Changes to a minibinder against a MarR family protein

The binder covered a largely nonpolar surface of its target, a MarR family protein from Chloroflexota, formed by helices near both ends of the chain and by neighbouring loops. The 81-residue minibinder met this surface with several strands, their loops and a helix. All structures and effects described here were computed predictions, and none was tested experimentally.

Target sequence: MAEWSLFTNHANVLLAITRNPDIRLRELAAEVGISERAVKRIVADLERAGYLQRERHGRRNHYQINTEAAVATPIARGVHLGALITALLPMIAQSI

Starting design: SMLLDFDSKDDFFAAMDKLSEGFDPKDAKEAKDYLKKEAKKYGARYKINATKDKDGNDILAFALMNKNGNIAAFALLLPKQ

Computed backbone of the complex, before any changes:
Amino acid sequence: MAEWSLFTNHANVLLAITRNPDIRLRELAAEVGISERAVKRIVADLERAGYLQRERHGRRNHYQINTEAAVATPIARGVHLGALITALLPMIAQSI
Amino acid sequence: SMLLDFDSKDDFFAAMDKLSEGFDPKDAKEAKDYLKKEAKKYGARYKINATKDKDGNDILAFALMNKNGNIAAFALLLPKQ
Repeated sequence: MAEWSLFTNHANVLLAITRNPDIRLRELAAEVGISERAVKRIVADLERAGYLQRERHGRRNHYQINTEAAVATPIARGVHLGALITALLPMIAQSI
Repeated sequence: SMLLDFDSKDDFFAAMDKLSEGFDPKDAKEAKDYLKKEAKKYGARYKINATKDKDGNDILAFALMNKNGNIAAFALLLPKQ
């Protein structure tokens, strides 16, 4: 199973999606500071791990975060995704 | 909740030691050792968020921040169950 907790870009992508669940891949890549190809891979990883689901709404995806998903990490044992988001989201700069 | 900002690595780790006193010492040491290792490679700024989850359980988060404002490395502590 892919482990997100040691991959900071996975966390940054997840947090950016939480702020804007209708974010486009190009916007997400710009916000995290990585390529669109890297973003596509990370979103697929997060979806496969059950941390989010995506759904097509017209011209863009809509994301739903599974806040009840258990997060497996050596540093934060017994954490659900919602708790991780609550703790980390205030730390990052907000985009307009 | 309490969100703290540091521009000094020494001040950040001193605050980490102080705030983690109520948590499992083994978990606190692991988090500190990990973040000290990562701080050799990353960290323009340092943040701590002492907050609670939706059920009122304490969460203590530590982060090294990049210059662009994203997280470079992080660790979380939860109360013992």

Each trial altered the best design so far, called the reference, and was compared with it. Every change was made in the binder.

The first trial combined Lys47→Arg, Ala63→Pro and Leu78→Glu. The strand residues Lys47 and Ala63 lay against target Met91, with Lys47 also hydrogen-bonding to its backbone, and the loop residue Leu78 touched target Val79. When these changes were introduced, predicted binding was far looser, and no reliable complex emerged. Proline may have disrupted the strand, or glutamate may have suited its nonpolar neighbour poorly.

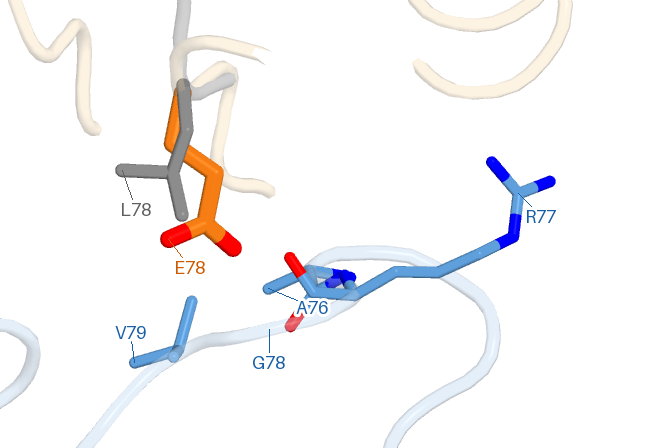
Leu78→Glu near target Arg77 and Val79, overlaid on the reference pose, with the old side chain gray, the new one orange and target residues blue. These views use one predicted model apiece and draw its polar contacts as dashes; a bond that most other predictions lack is treated as absent in the text.

Tyr34→Met and Asn70→Tyr came next. Helical Tyr34 rested on target Ile75, while loop residue Asn70 touched target Asn12 and hydrogen-bonded to the backbone of target Glu31 and Val32. The prediction: a far worse binder. Its position was uncertain, and either the lost ring or the altered loop could have been responsible.

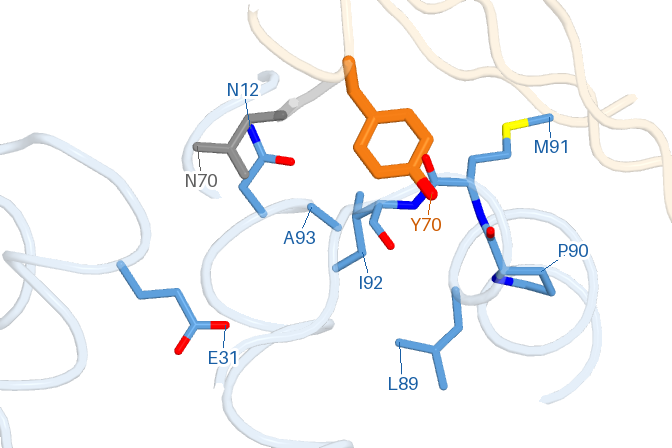
Asn70→Tyr overlaid on the reference pose near target Asn12, Glu31 and Ile92.

Leu3→Phe, Lys47→Asn and Ala61→Met all fell in strands. Leu3 contacted target Pro90, Lys47 held target Met91, and Ala61 grazed target Ala87, Leu88 and Met91. Incorporating them sharply reduced predicted affinity and left no dependable placement. Asparagine may have been too short, or methionine too bulky, for this helical face.

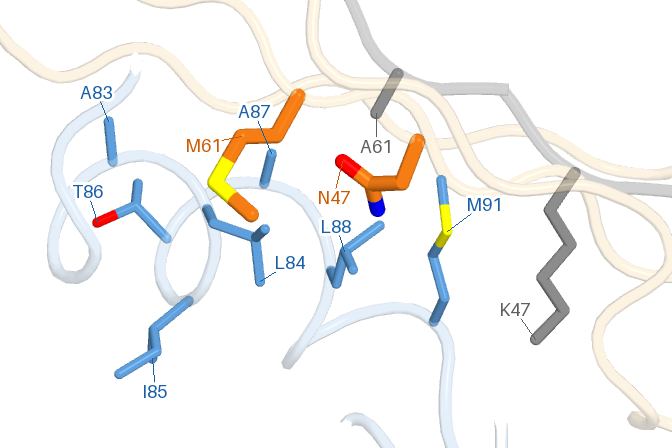
Ala61→Met and Lys47→Asn overlaid on the reference pose near target Ala87, Leu88 and Met91.

Asn49→Thr, Phe74→Trp and Leu78→Met followed. On the strands, Asn49 hydrogen-bonded to the backbone of target Ala87 and Phe74 sat among target Ala11, Leu84 and Leu88; Leu78 touched target Val79. With these changes, modelled binding was much weaker, and the docking was unresolved. The larger indole might have crowded the site.

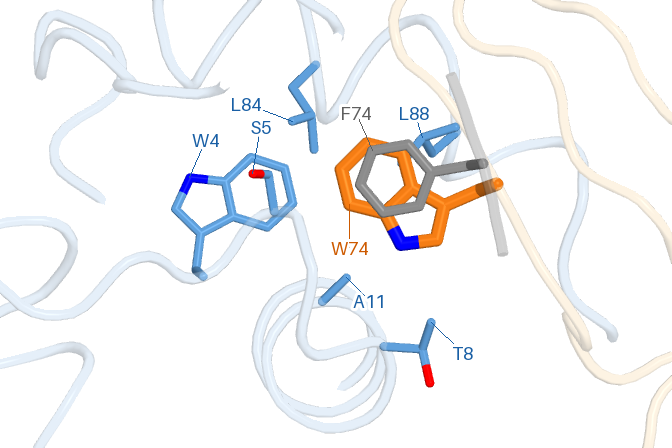
Phe74→Trp overlaid on the reference pose near target Ala11, Leu84 and Leu88.

Tyr34→Ser, Ala73→Val and Phe74→Asn replaced the ring on target Ile75, a strand alanine skimming target Thr8, and the ring beside target Leu88. The result: a far worse predicted binder. The binder shifted, leaving Ser34 without a stable partner, Val73 against target Phe7 and Leu88, and Asn74 against target Phe7 and Ile75. Small polar groups probably could not replace the aromatic surface.

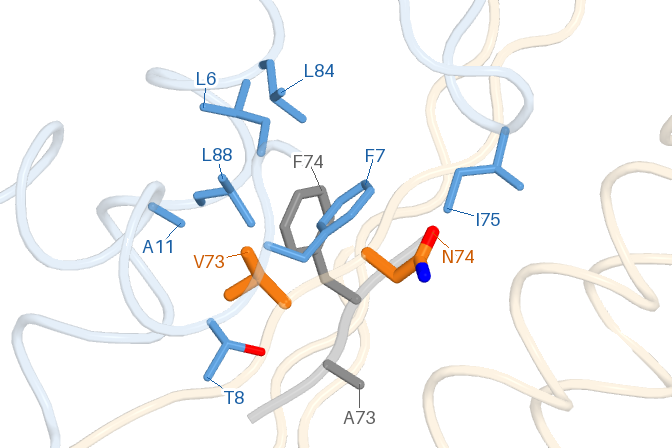
Phe74→Asn and Ala73→Val with target Phe7, Ile75 and Leu88.

Ala61→Trp, Ala72→Gln and Phe74→His altered strand alanines lightly touching target Ala87 and Thr8, respectively, and the ring beside target Leu84 and Leu88. Incorporating them greatly lowered predicted affinity, with no trustworthy binding geometry. Tryptophan probably needed more room, and histidine brought polarity to a nonpolar patch.

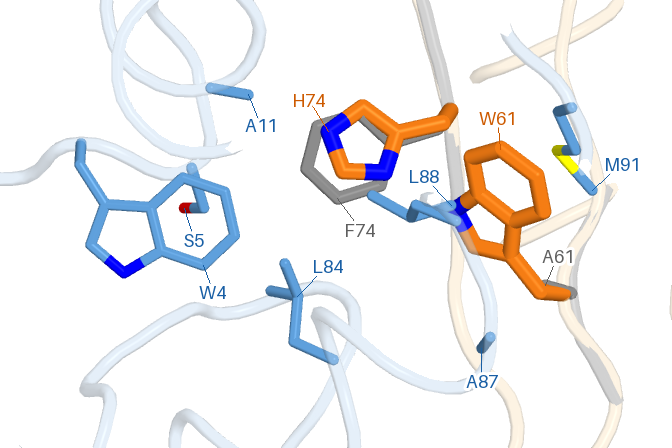
Phe74→His and Ala61→Trp overlaid on the reference pose near target Leu84, Ala87 and Leu88.

Met65→Trp, Ile71→Asn and Leu76→Tyr were then combined. Strand residues Met65 and Leu76 touched target Met91 and Leu84, respectively. Loop residue Ile71 lay against target Leu88 and Ile92, its backbone hydrogen-bonded to target Asn12. Once the changes were introduced, predicted binding was far looser and the arrangement uncertain. Added bulk or lost nonpolar packing could each have contributed.

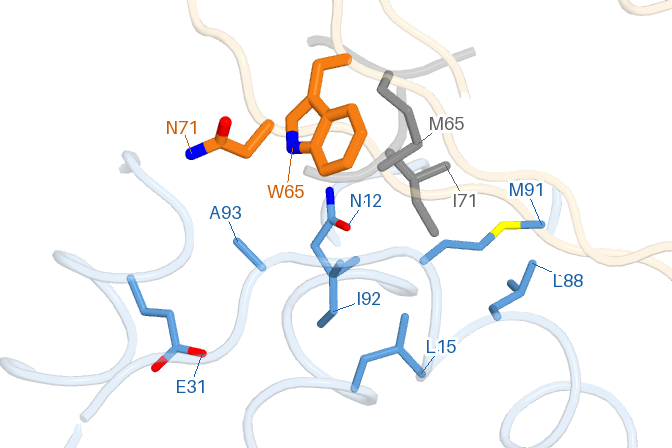
Ile71→Asn and Met65→Trp overlaid on the reference pose near target Leu88, Met91 and Ile92.

Ala31→Trp was paired with Asn70→Tyr. Helical Ala31 had no consistent target partner, whereas Asn70 touched target Asn12 and bonded to the backbone of target Glu31 and Val32. The prediction: a better binder, which became the reference. Trp31 reached target Met1 and Ile75, and Tyr70 lay against target Asn12, Ala16, Glu31 and Ile92, hydrogen-bonding to Glu31. Binder Asn68 and Gly69 also gained hydrogen bonds to the backbone of target Val32 and Ala93, respectively. Both rings plausibly buried more surface. The earlier loss with Tyr70 therefore probably reflected Met34, unless Tyr70 depended on Trp31.

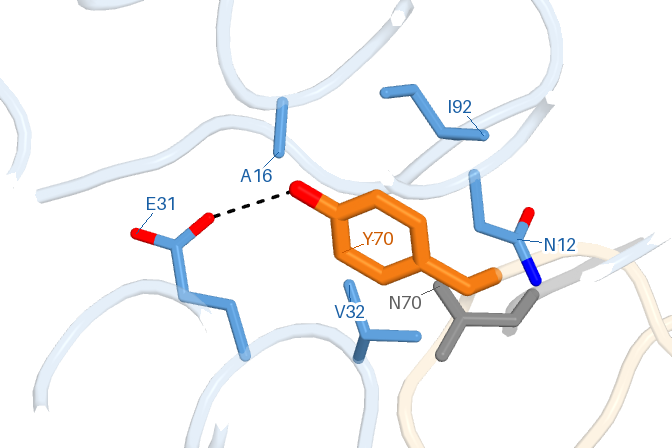
Asn70→Tyr with target Asn12, Ala16, Glu31 and Ile92.

Leu3→Ile and Ala61→Ile changed the contact with target Pro90 and the small residue facing target Ala87, Leu88 and Met91. Incorporating them cut predicted affinity severely, and the binder found no settled position. As with methionine and tryptophan, position 61 may have lacked space.

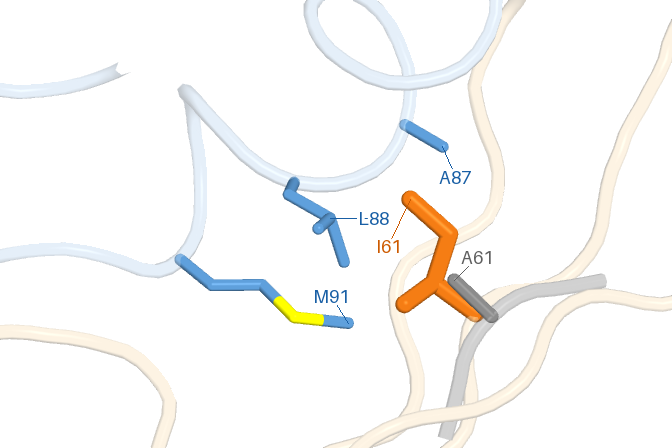
Ala61→Ile overlaid on the reference pose near target Ala87, Leu88 and Met91.

Leu3→Ile was next joined by Ile71→Met and Leu78→Val. On the target, Leu3 touched Pro90, Ile71 touched Thr8, Leu88 and Ile92, and Leu78 touched Ala76 and Val79. With these introduced, predicted binding was tighter, and all were carried into the new reference. Ile3 and Val78 kept target Pro90 and Val79, respectively. Met71 retained the backbone bond and lay against target Asn12 and Leu88, perhaps helped by its flexibility. Contacts were both gained and lost elsewhere, so the cause was unclear, but the tolerance of Ile3 implicated Ile61 in the preceding trial.

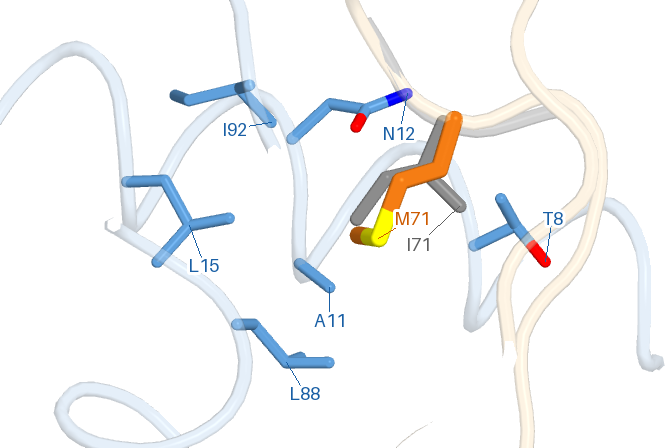
Ile71→Met with target Asn12, Leu88 and Ile92.

Tyr34→Phe and Tyr70→Phe each removed a hydroxyl. Tyr34 now rested on target Trp4, and Tyr70 hydrogen-bonded to target Glu31. The outcome: a far worse predicted binder, with no credible docking. At least one hydroxyl apparently mattered, possibly through the Glu31 bond.

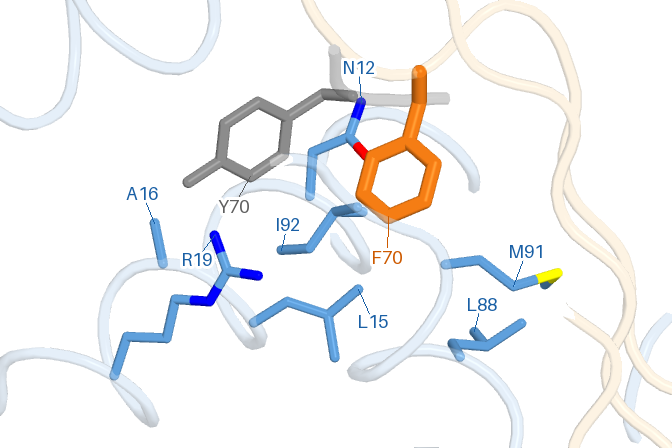
Tyr70→Phe overlaid on the reference pose near target Asn12, Ala16 and Ile92.

Tyr34→Val and Thr51→Ile replaced the ring on target Trp4 and a strand residue touching target Ala87. Incorporating them reduced predicted affinity. Ile51 reached target Thr86 as well as Ala87, but Val34 had no lasting partner, and binder Trp31 lost target Trp4. Weaker aromatic packing probably outweighed the added contact.

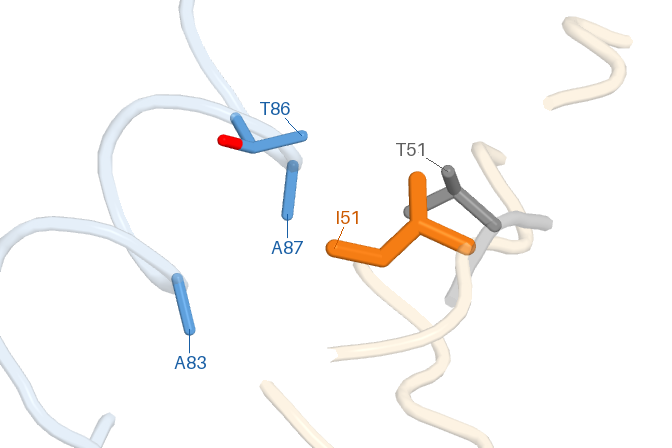
Thr51→Ile with target Ala83, Thr86 and Ala87.

Tyr70→Asn and Pro79→Ser altered the ring spanning target Asn12, Ala16, Glu31 and Ile92, and a loop proline with no regular target contact. When they were introduced, modelled binding was much looser. Asn70 kept only target Asn12 and a bond to the Glu31 backbone, while Ser79 remained unengaged. The lost ring was the likelier cause, although serine might have loosened its loop.

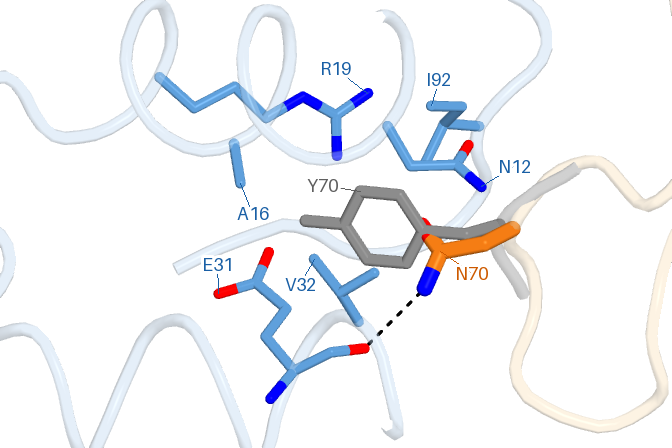
Tyr70→Asn with target Asn12, Ala16, Glu31 and Ile92.

Tyr34→His and Phe74→Thr changed the ring on target Trp4 and the one now surrounded by target Thr8, Ala11, Ile75 and Leu88. The prediction: a far worse binder, whose placement was unreliable. Both replacements were smaller and more polar, and probably covered these sites poorly.

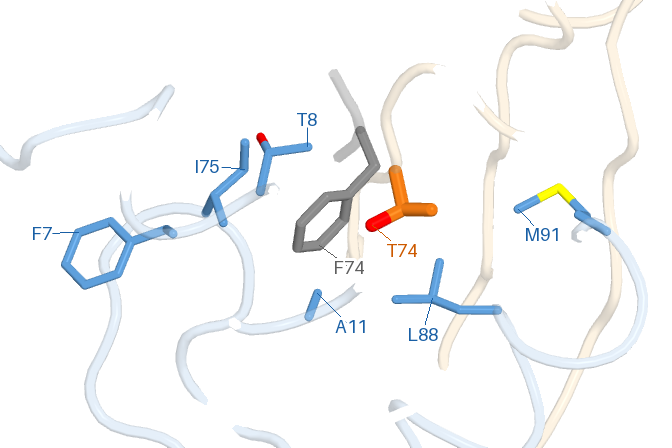
Phe74→Thr overlaid on the reference pose near target Thr8, Ala11, Ile75 and Leu88.

Trp31→Leu, Lys52→Leu and Ala63→Ile came next. Trp31 by now covered target Trp4, Pro74 and Ile75, strand residue Lys52 brushed target Thr86, and Ala63 touched target Met91. Incorporating them markedly reduced predicted affinity. Leu31 kept only target Ile75, Leu52 had no persistent contact, and Ile63 added target Leu88. Neither this nor a new salt bridge from binder Lys54 to target Glu68 seemed to offset the missing indole.

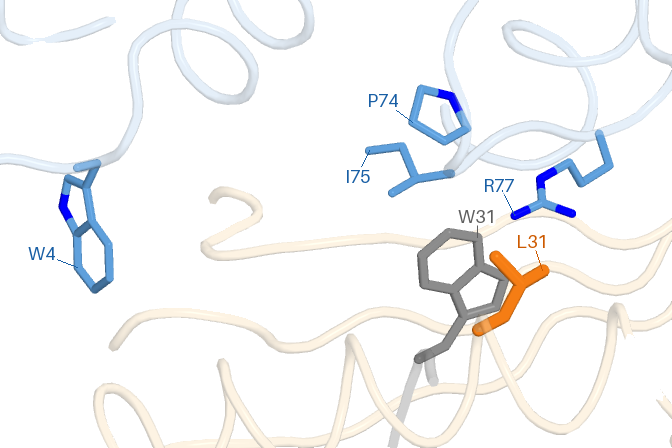
Trp31→Leu with target Trp4, Pro74 and Ile75.

Asn49→Glu and Ala61→Phe both faced target Ala87, where Ala61 touched the residue and Asn49 bonded to its backbone while contacting target Met91. With these introduced, predicted binding was far weaker, and no convincing complex formed. Glutamate could not ordinarily donate a hydrogen bond to a carbonyl, and phenylalanine probably crowded the helix.

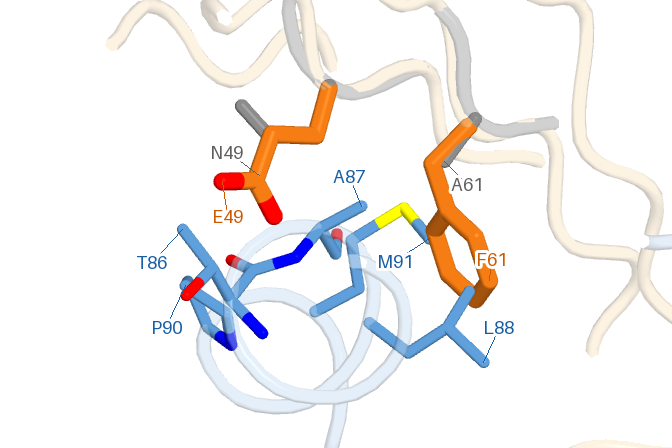
Asn49→Glu and Ala61→Phe overlaid on the reference pose near target Ala87, Leu88 and Met91.

Tyr34→Ala and Ile59→Thr shortened the side chain on target Trp4 and a strand residue against target Ala83. The result: a far worse predicted binder, with no clear orientation. Both changes removed nonpolar surface, which probably explained the loss.

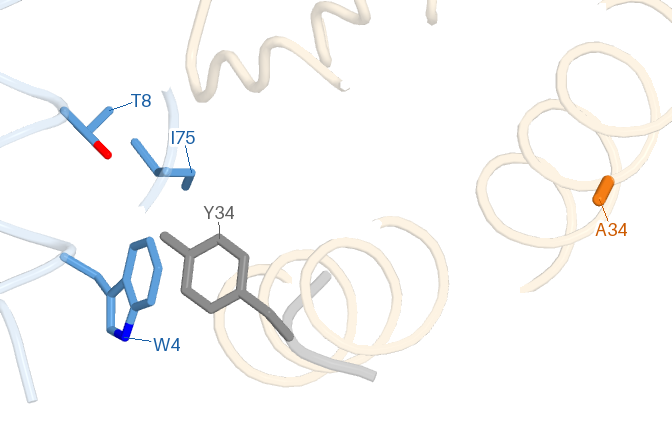
Tyr34→Ala overlaid on the reference pose near target Trp4, Thr8 and Ile75.

The best design overall carried Leu3→Ile, Ala31→Trp, Asn70→Tyr, Ile71→Met and Leu78→Val. It was predicted to bind far better than the starting design, through a confidently modelled interface.

Final design: SMILDFDSKDDFFAAMDKLSEGFDPKDAKEWKDYLKKEAKKYGARYKINATKDKDGNDILAFALMNKNGYMAAFALLVPKQ

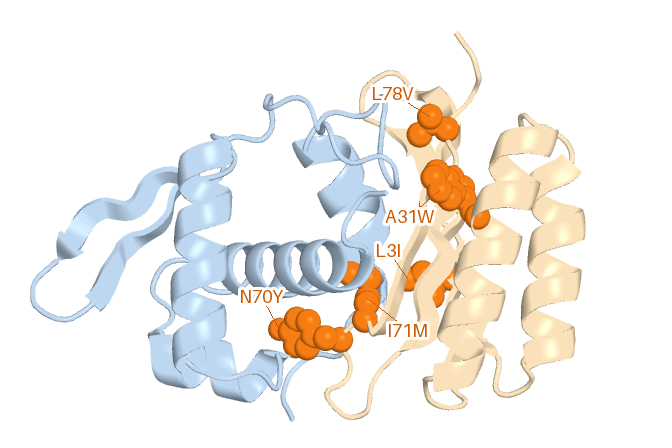
The final complex, with the target pale blue, the binder pale orange and side chains differing from the start as orange spheres.

Because changes always came in groups, the preferences of individual positions remained inferences. The predictions favored aromatic residues at the main binder contacts: Trp31 over target Trp4, Pro74 and Ile75; Tyr34 against target Trp4; Phe74 among target Thr8, Ala11, Ile75 and Leu88; and Tyr70 across target Asn12, Ala16 and Ile92, with a hydrogen bond to Glu31. Aliphatic side chains suited binder positions 3, 59, 71, 76 and 78. Along the target helix bearing Ala87 and Met91, the predictions favored alanine at binder positions 61 and 63, with Lys47 and Asn49 bonding to the target backbone. They argued against enlarging Ala61, replacing Tyr34 or Phe74 even with other rings, shrinking Trp31 or Tyr70, and placing polar or charged groups against the target's nonpolar patches.